# Substitutions in a minibinder against a DUF596 protein

The target is a DUF596 domain-containing protein from Pseudomonadota.

Target sequence: MIYISEKVKKEMLETSKNLWLSALFSAVSSYCVGINFEQHKEIFFQLIKEALDADLIKFIPPNGIWYEGYDIWDVSSDEIVAYLRDNFPKDATDELDEDVNLYFYITAPAVLWRQDDGSYYGS

Starting minibinder, 71 residues: MKKRKKKRFREILEELRPFKRALRKMLKEAYAEAKNDEANAEELKRVIKILLILIKFIEAELSAIQFALRQ

Predicted complex (target, then binder):
Amino acid sequence: MIYISEKVKKEMLETSKNLWLSALFSAVSSYCVGINFEQHKEIFFQLIKEALDADLIKFIPPNGIWYEGYDIWDVSSDEIVAYLRDNFPKDATDELDEDVNLYFYITAPAVLWRQDDGSYYGS
Amino acid sequence: MKKRKKKRFREILEELRPFKRALRKMLKEAYAEAKNDEANAEELKRVIKILLILIKFIEAELSAIQFALRQ
């Protein structure tokens, strides 16, 4: 297992803030050089869990409605991460896989980034 | 200096809200239509794939800008 400092984890989150969820997935490969794809996914889901627990992000529900305000998926972080893991393309072997792009932009629930005033910026 | 550039980047993000919302809605509708319209399914999937490549390029540029503003 690759050790990841709190500073590096914070940097990955800050450089991805207010962007699509795939930006965080890409940040993992940029900051964690030399990892294989399974390690890439593991670190990504660890970051999601930690960000949810720290109230830095939320998600809309999987079938969420797009309008001015976002519905917030009000379940445990473990349930959210389990859903994201279960729906990640099982046959993908690298981050350039077409199904991975489809996952992050279309089928996965959108991430909501907490702002300084307590509001959320959606993806 | 960087404070002014960060404010401008934030303004760009606010201008992007309605675009991102419309884009996600359009992509989800196109993806669902591809499942329901066998005659056009492959063509719709090709268009979707091209759009996702463009979106990923835009995302990479925004991420690079955000990284530079934190330096």

All structures and binding outcomes here are computational predictions, and none has been measured.

Mutant 1. The binder is changed by K56R, and the predicted result is a large loss of binding. In helix 2, the lysine lies against target Y105. Arginine instead forms a salt bridge with target E95 and hydrogen bonds to its backbone, S26 and N101. These look attractive, but may not repay the lost contact with the ring and the cost of desolvating a guanidinium group. The starting design remains the parent.

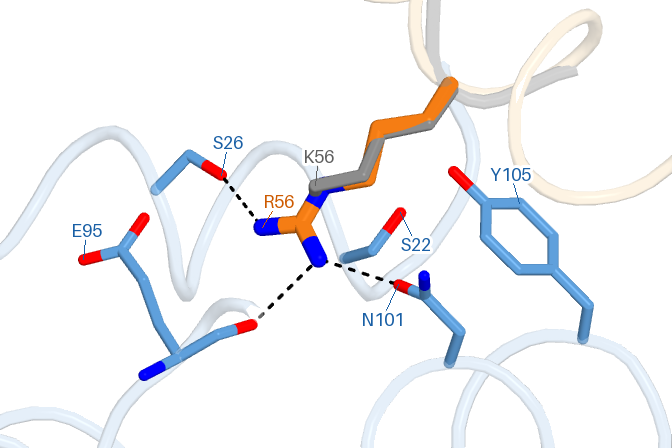
K56R near target S22, S26, E95, N101 and Y105, with the old side chain gray, the new one orange and target residues blue. Each close-up shows one of several predicted models, with close polar atoms joined by dashes; the text counts only contacts that most of the models share.

Mutant 2. With L13V and L27D, the binder is expected to grip the target far worse. In the parent's helix 1, L13 touches target N18 and Y121, while L27 meets target I106. The mutant cannot be placed reliably, so its contacts are unknown. A carboxylate beside isoleucine is a plausible liability, but the substitutions are not separated.

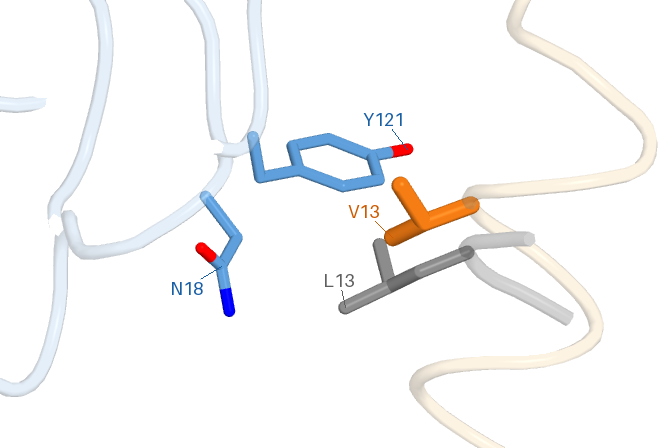
L13V, laid onto the parent's pose, near target N18 and Y121.

Mutant 3. R21H is classed as affinity-neutral in the prediction. The arginine, in helix 1, lies across target W66 and Y67, and histidine retains only Y67. Some contact with this aromatic pair may be enough. With no gain, the substitution is not kept.

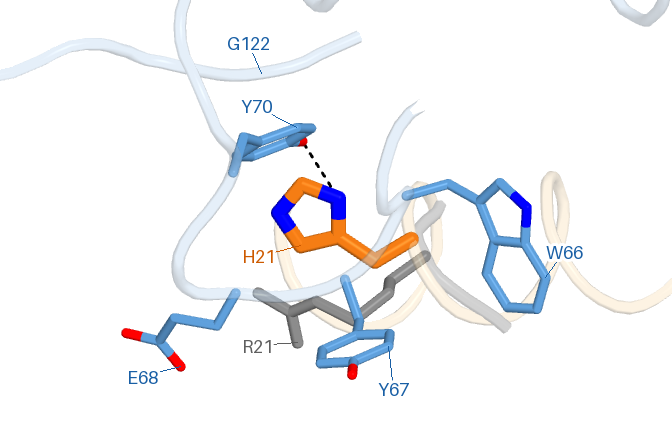
R21H near target W66, Y67 and G122.

Mutant 4. Carrying R17I and R24Q, the binder is predicted to attach less firmly. Both sit in helix 1. Isoleucine only grazes target Y121, which R17 rests against. Glutamine 24 keeps a hydrogen bond to the target's Y105 backbone and engages W20, but gives up the arginine's contacts with W66, A110 and the A108 backbone. Shorter reach at either position could be responsible.

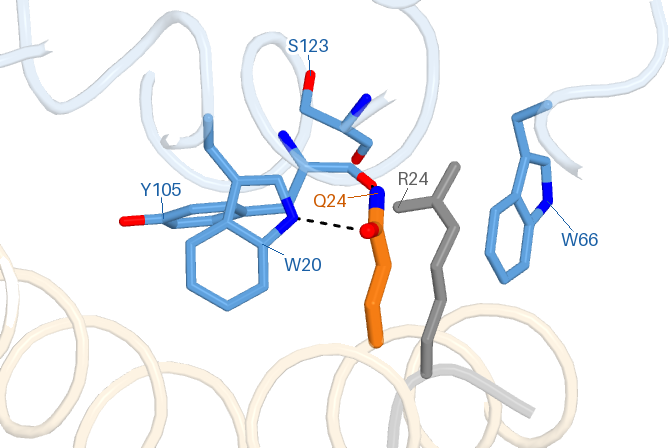
R24Q, with the parent laid onto the mutant's pose, near target W20, W66, Y105 and S123.

Mutant 5. The substitutions are R24V and E59Y, and modelled binding is severely impaired. Valine still touches target W66 but has no side-chain donor for backbone carbonyls. In helix 2, E59 hydrogen bonds to target S22, Y105 and the A23 backbone, whereas tyrosine merely leans on W20. Both polar anchors go at once, so I cannot apportion the loss.

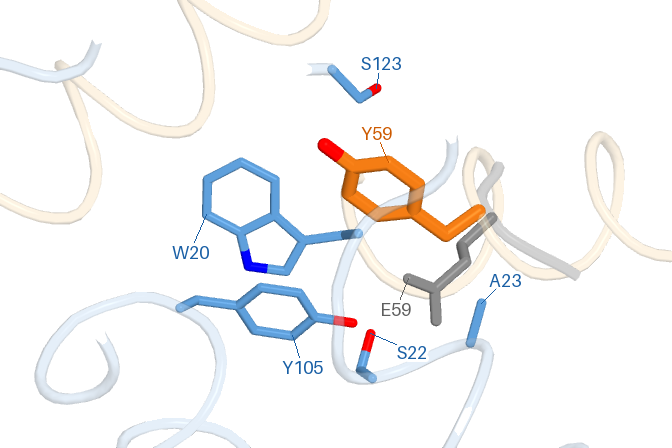
E59Y near target W20, S22, A23 and Y105.

Mutant 6. With K28I and S63M, the computed grip on the target is far better. Isoleucine 28, in helix 1, trades a hydrogen bond to the target's I106 backbone for nonpolar contact with that residue. In helix 2, S63 hardly reaches the target, while methionine extends across T15, L19, A23, S26 and A27. Either could help by burying more nonpolar surface. This mutant becomes the parent, with both substitutions carried forward.

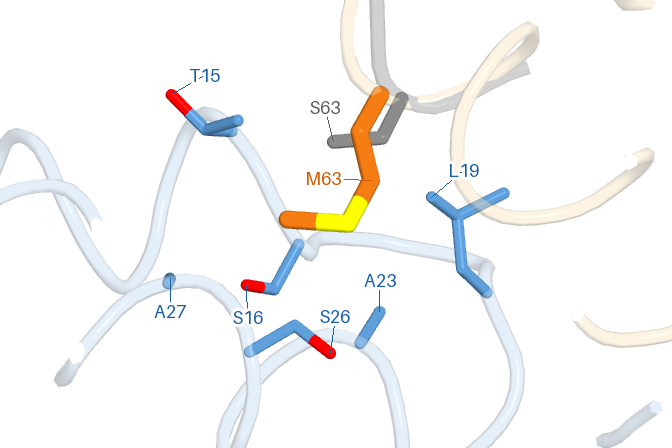
S63M among target T15, L19, A23, S26 and A27.

Mutant 7. The pair K20R and L23R is predicted to reduce affinity sharply. In this parent, K20 of helix 1 fits among target L19, W20, Y121 and S123 and hydrogen bonds to Y121. Arginine retains W20 and bonds to S123, but loses L19 and Y121. At position 23, leucine's contact with target W20 gives way to no persistent contact. Either change may loosen the fit around the tryptophan.

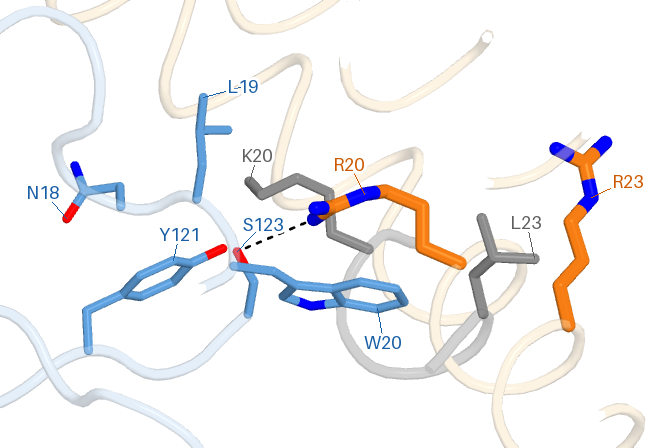
K20R and L23R near target L19, W20, Y121 and S123.

Mutant 8. Carrying K56R, the new parent is expected to attach much less firmly. Here the lysine hydrogen bonds to target S22 and S26. Arginine leaves both for E95 and N101, and this time it does touch Y105, so losing that ring cannot be the general explanation. The salt bridge to target E95 appears in both backgrounds and rescues neither. The site may simply accommodate the smaller amine better.

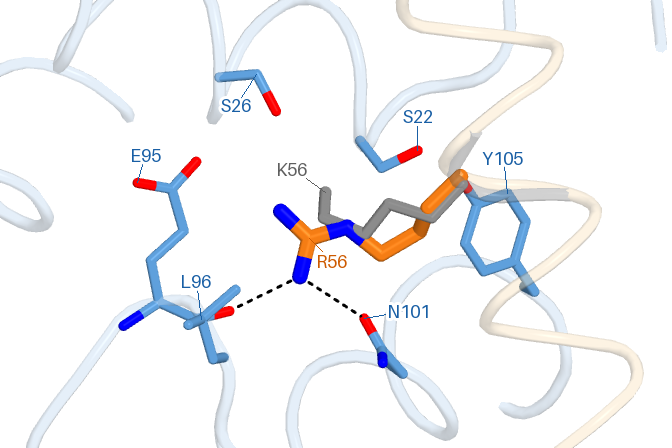
K56R near target S22, S26, E95, N101 and Y105.

Mutant 9. The binder is changed by the reversion M63S, and predicted binding falls steeply. Serine makes a hydrogen bond to the target's T15 backbone but vacates the patch running from L19 to A23, S26 and A27. Since binder I28 is still present, this isolates a large contribution from the methionine, probably because its flexible, nonpolar chain fills the space over those small residues.

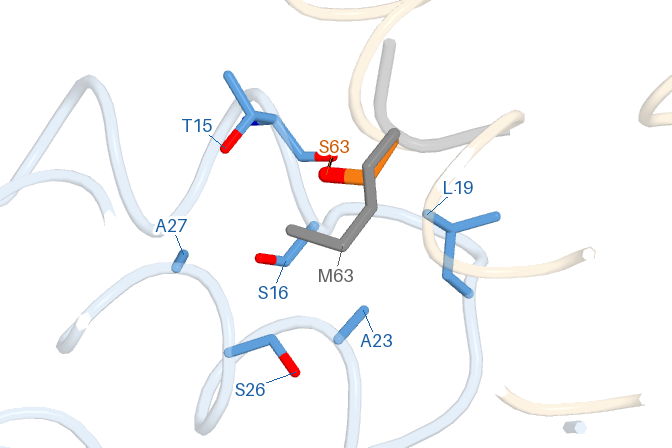
M63S among target T15, L19, A23, S26 and A27.

Mutant 10. With Q66N, the binder is predicted to hold about as well as the parent. Near the end of helix 2, either amide hydrogen bonds to the target backbone at T15 and K17, although the shorter one rests on T15 instead of L19. The amide seems to matter more than its exact length. Q66 stays.

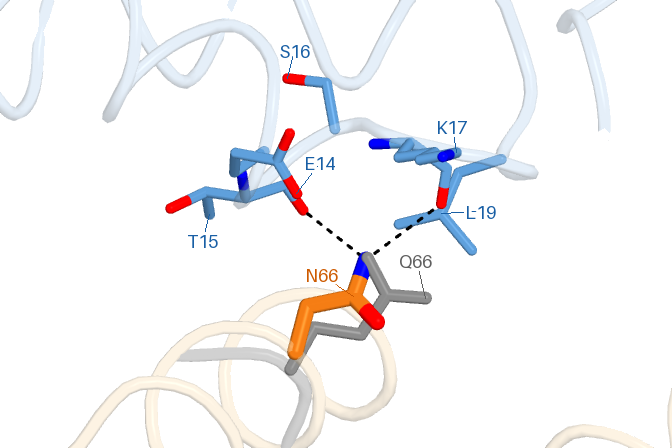
Q66N near target T15, K17 and L19.

Mutant 11. R17Y comes out as affinity-reducing in the model. The arginine lies along target Y121 and hydrogen bonds to Q115. Tyrosine preserves the main-chain bond to Y121, but its ring sits against target N18 instead. A rigid ring is apparently a poor stand-in for the long, flexible cation.

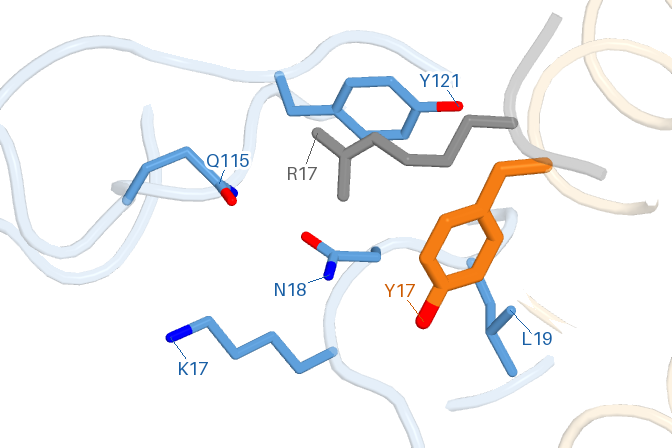
R17Y near target N18, Q115 and Y121.

Mutant 12. Carrying K20V and K25M, the binder should, by prediction, attach far less firmly. Valine keeps only target W20, giving up L19, Y121 and S123. Methionine 25, also in helix 1, adds target W66 to the Y67 contact that lysine already makes. I suspect the short valine, although the pair does not isolate it.

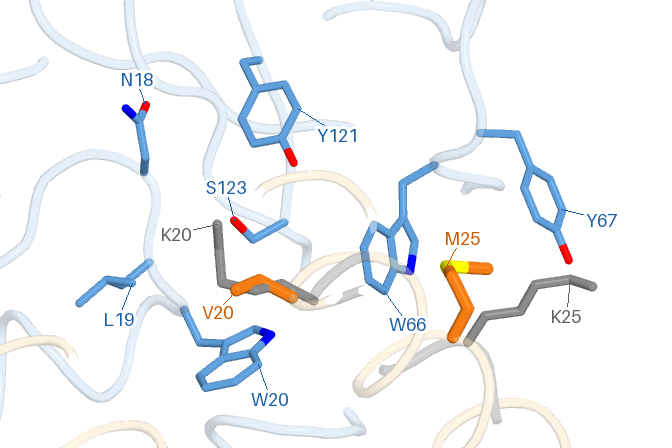
K20V and K25M near target L19, W20, W66, Y67, Y121 and S123.

Mutant 13. The sole substitution is K20Q, and a large impairment of binding is predicted. Glutamine preserves contact with target L19, W20 and S123 and bonds to the N18 backbone. It loses target Y121, as does neighboring binder R17. Lysine itself therefore matters, perhaps by combining a slender chain with a terminal charge between aromatic rings.

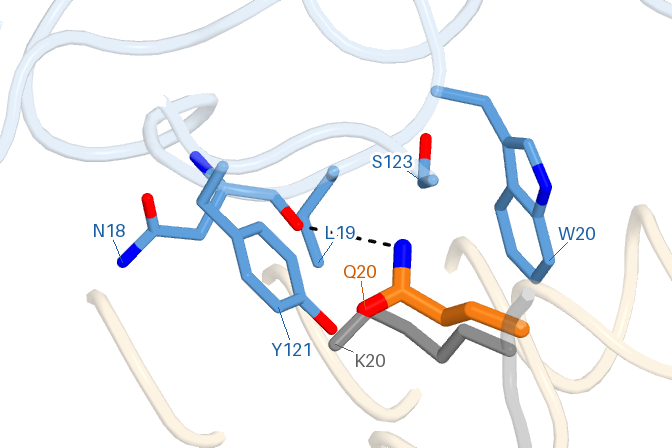
K20Q near target N18, L19, W20, Y121 and S123.

Mutant 14. With R17N, the modelled grip is far worse. Asparagine still touches target Y121 but loses the hydrogen bonds to it and to Q115, while binder L23 and R24 come away from target W20. Taken with the tyrosine result, this suggests that arginine's length and charge help seat helix 1.

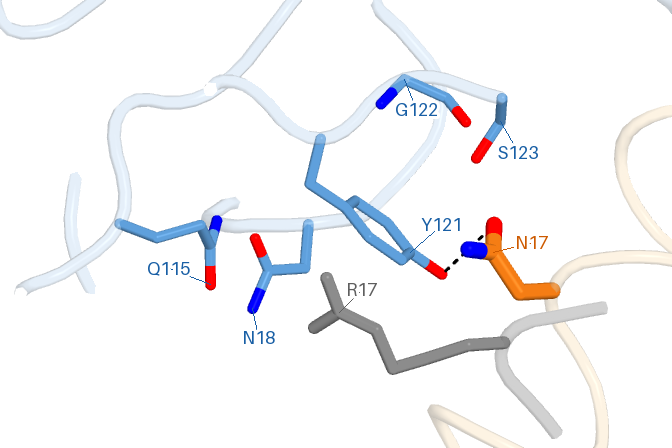
R17N near target Q115, Y121 and S123.

Mutant 15. The combination of K20L and R21H is computed to be strongly affinity-reducing. Leucine touches only target W20. Histidine loses target Y67 but keeps W66 and bonds to the backbone of G122 and S123. Because R21H alone was neutral in the starting design, the loss of lysine is the likelier cause.

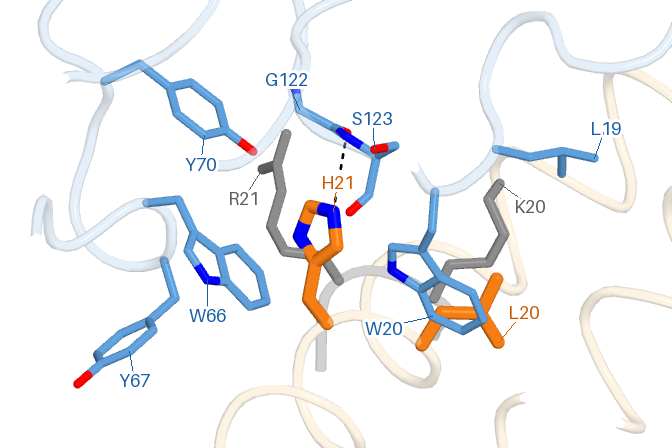
K20L and R21H near target L19, W20, W66, Y67, G122 and S123.

Mutant 16. Carrying K25R, the binder is expected to attach with about equal firmness. Both side chains rest against target Y67, and either long cation seems adequate there. The parent is unchanged.

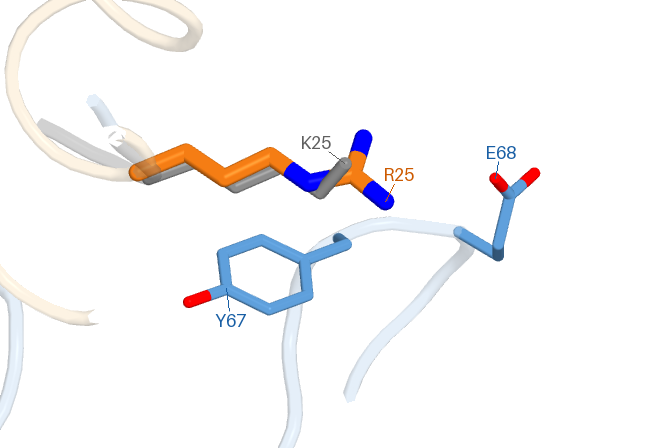
K25R near target Y67 and E68.

Mutant 17. The binder is changed by K49Q and L62A, both in helix 2, and predicted binding is impaired. Glutamine loses the lysine's salt bridge with target E98 and finds no stable replacement. Alanine still touches target L19, with less side chain to offer than leucine. Either the lost charge or the lost bulk could explain the result.

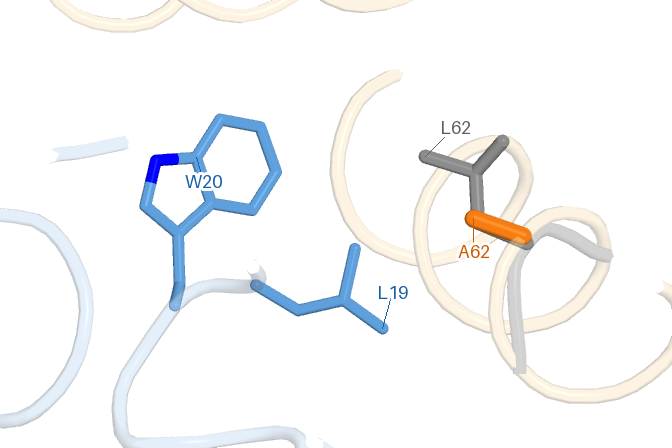
L62A near target L19 and W20.

Mutant 18. With Q66D and R70N, the binder is predicted to grip far worse. Aspartate scarcely reaches target T15 and loses the backbone bonds at T15 and K17, which makes sense if they need the donor that glutamine and asparagine both supply. Asparagine 70 loses the arginine's contacts with target E11 and E14. The pair also makes this helix end more negative beside an acidic surface, so both may contribute.

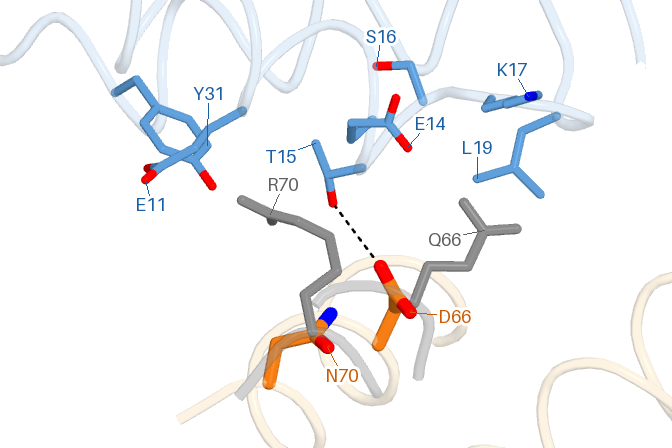
Q66D and R70N near target E11, E14, T15, K17 and L19.

Mutant 19. L62Q is classed as affinity-enhancing in the prediction. Glutamine lies against target L19 just as leucine does, so the local contacts do not explain the gain. In helix 1, binder R21 and R24 pick up hydrogen bonds to the target backbone at S123 and I106, while R17 loses target Q115 and K20 loses target L19. The binder may be settling slightly differently. This substitution is kept.

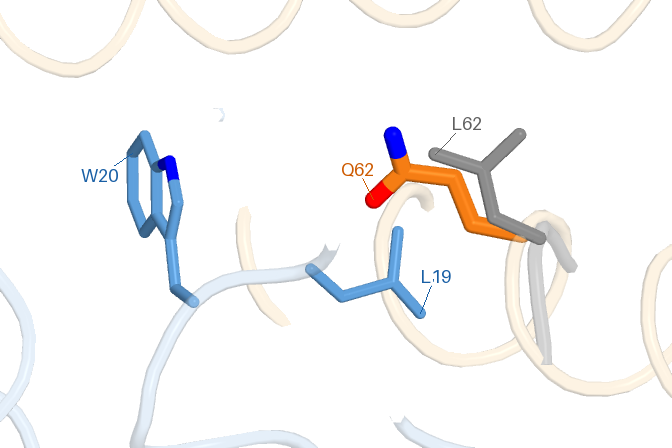
L62Q near target L19 and W20.

The best design is mutant 19, which carries K28I, L62Q and S63M. Its interface is modelled with confidence, and its predicted binding is far better than that of the starting design.

Final sequence: MKKRKKKRFREILEELRPFKRALRKMLIEAYAEAKNDEANAEELKRVIKILLILIKFIEAEQMAIQFALRQ

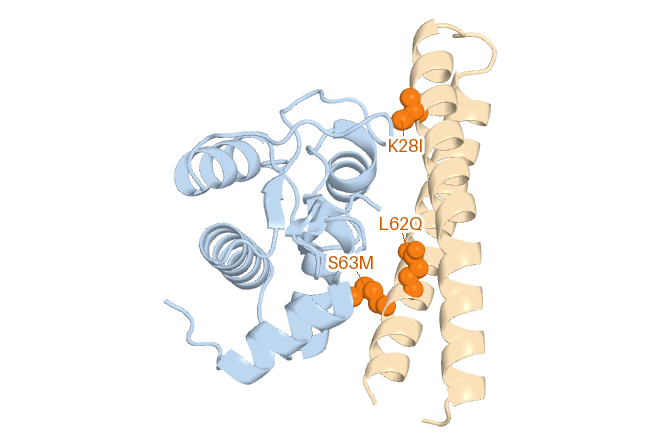
The final complex, with the target pale blue, the binder pale orange and side chains that differ from the start as orange spheres.

For this target, the predictions favor nonpolar packing combined with well-placed polar groups. The clearest preference is for methionine at binder position 63, covering target T15, A23, S26 and A27. Binder L27, I28, Y31, L52 and I55 together cover target L102, Y105 and I106, although their individual contributions are not isolated.

Along helix 1, the predictions favor long cations: R17 against target Y121, K20 against target W20 and, less certainly, R24 reaching the target's Y105 and I106 backbone. Binder positions 21 and 25 are more forgiving, accepting histidine and arginine respectively. Along helix 2, they favor lysine at 56, glutamine at 62 and an amide at 66 for the target's T15 and K17 backbone. Binder E59, bonded to target S22 and A23, and R70, beside target E14, also look worth keeping, though each is only replaced as part of a pair.

The changes to avoid are arginine at binder position 56, a return to serine at 63, and the replacements tried for R17 and K20. Aspartate at 27 or 66 is suspect, on paired evidence only. An added salt bridge or hydrogen bond does not by itself mean better predicted binding.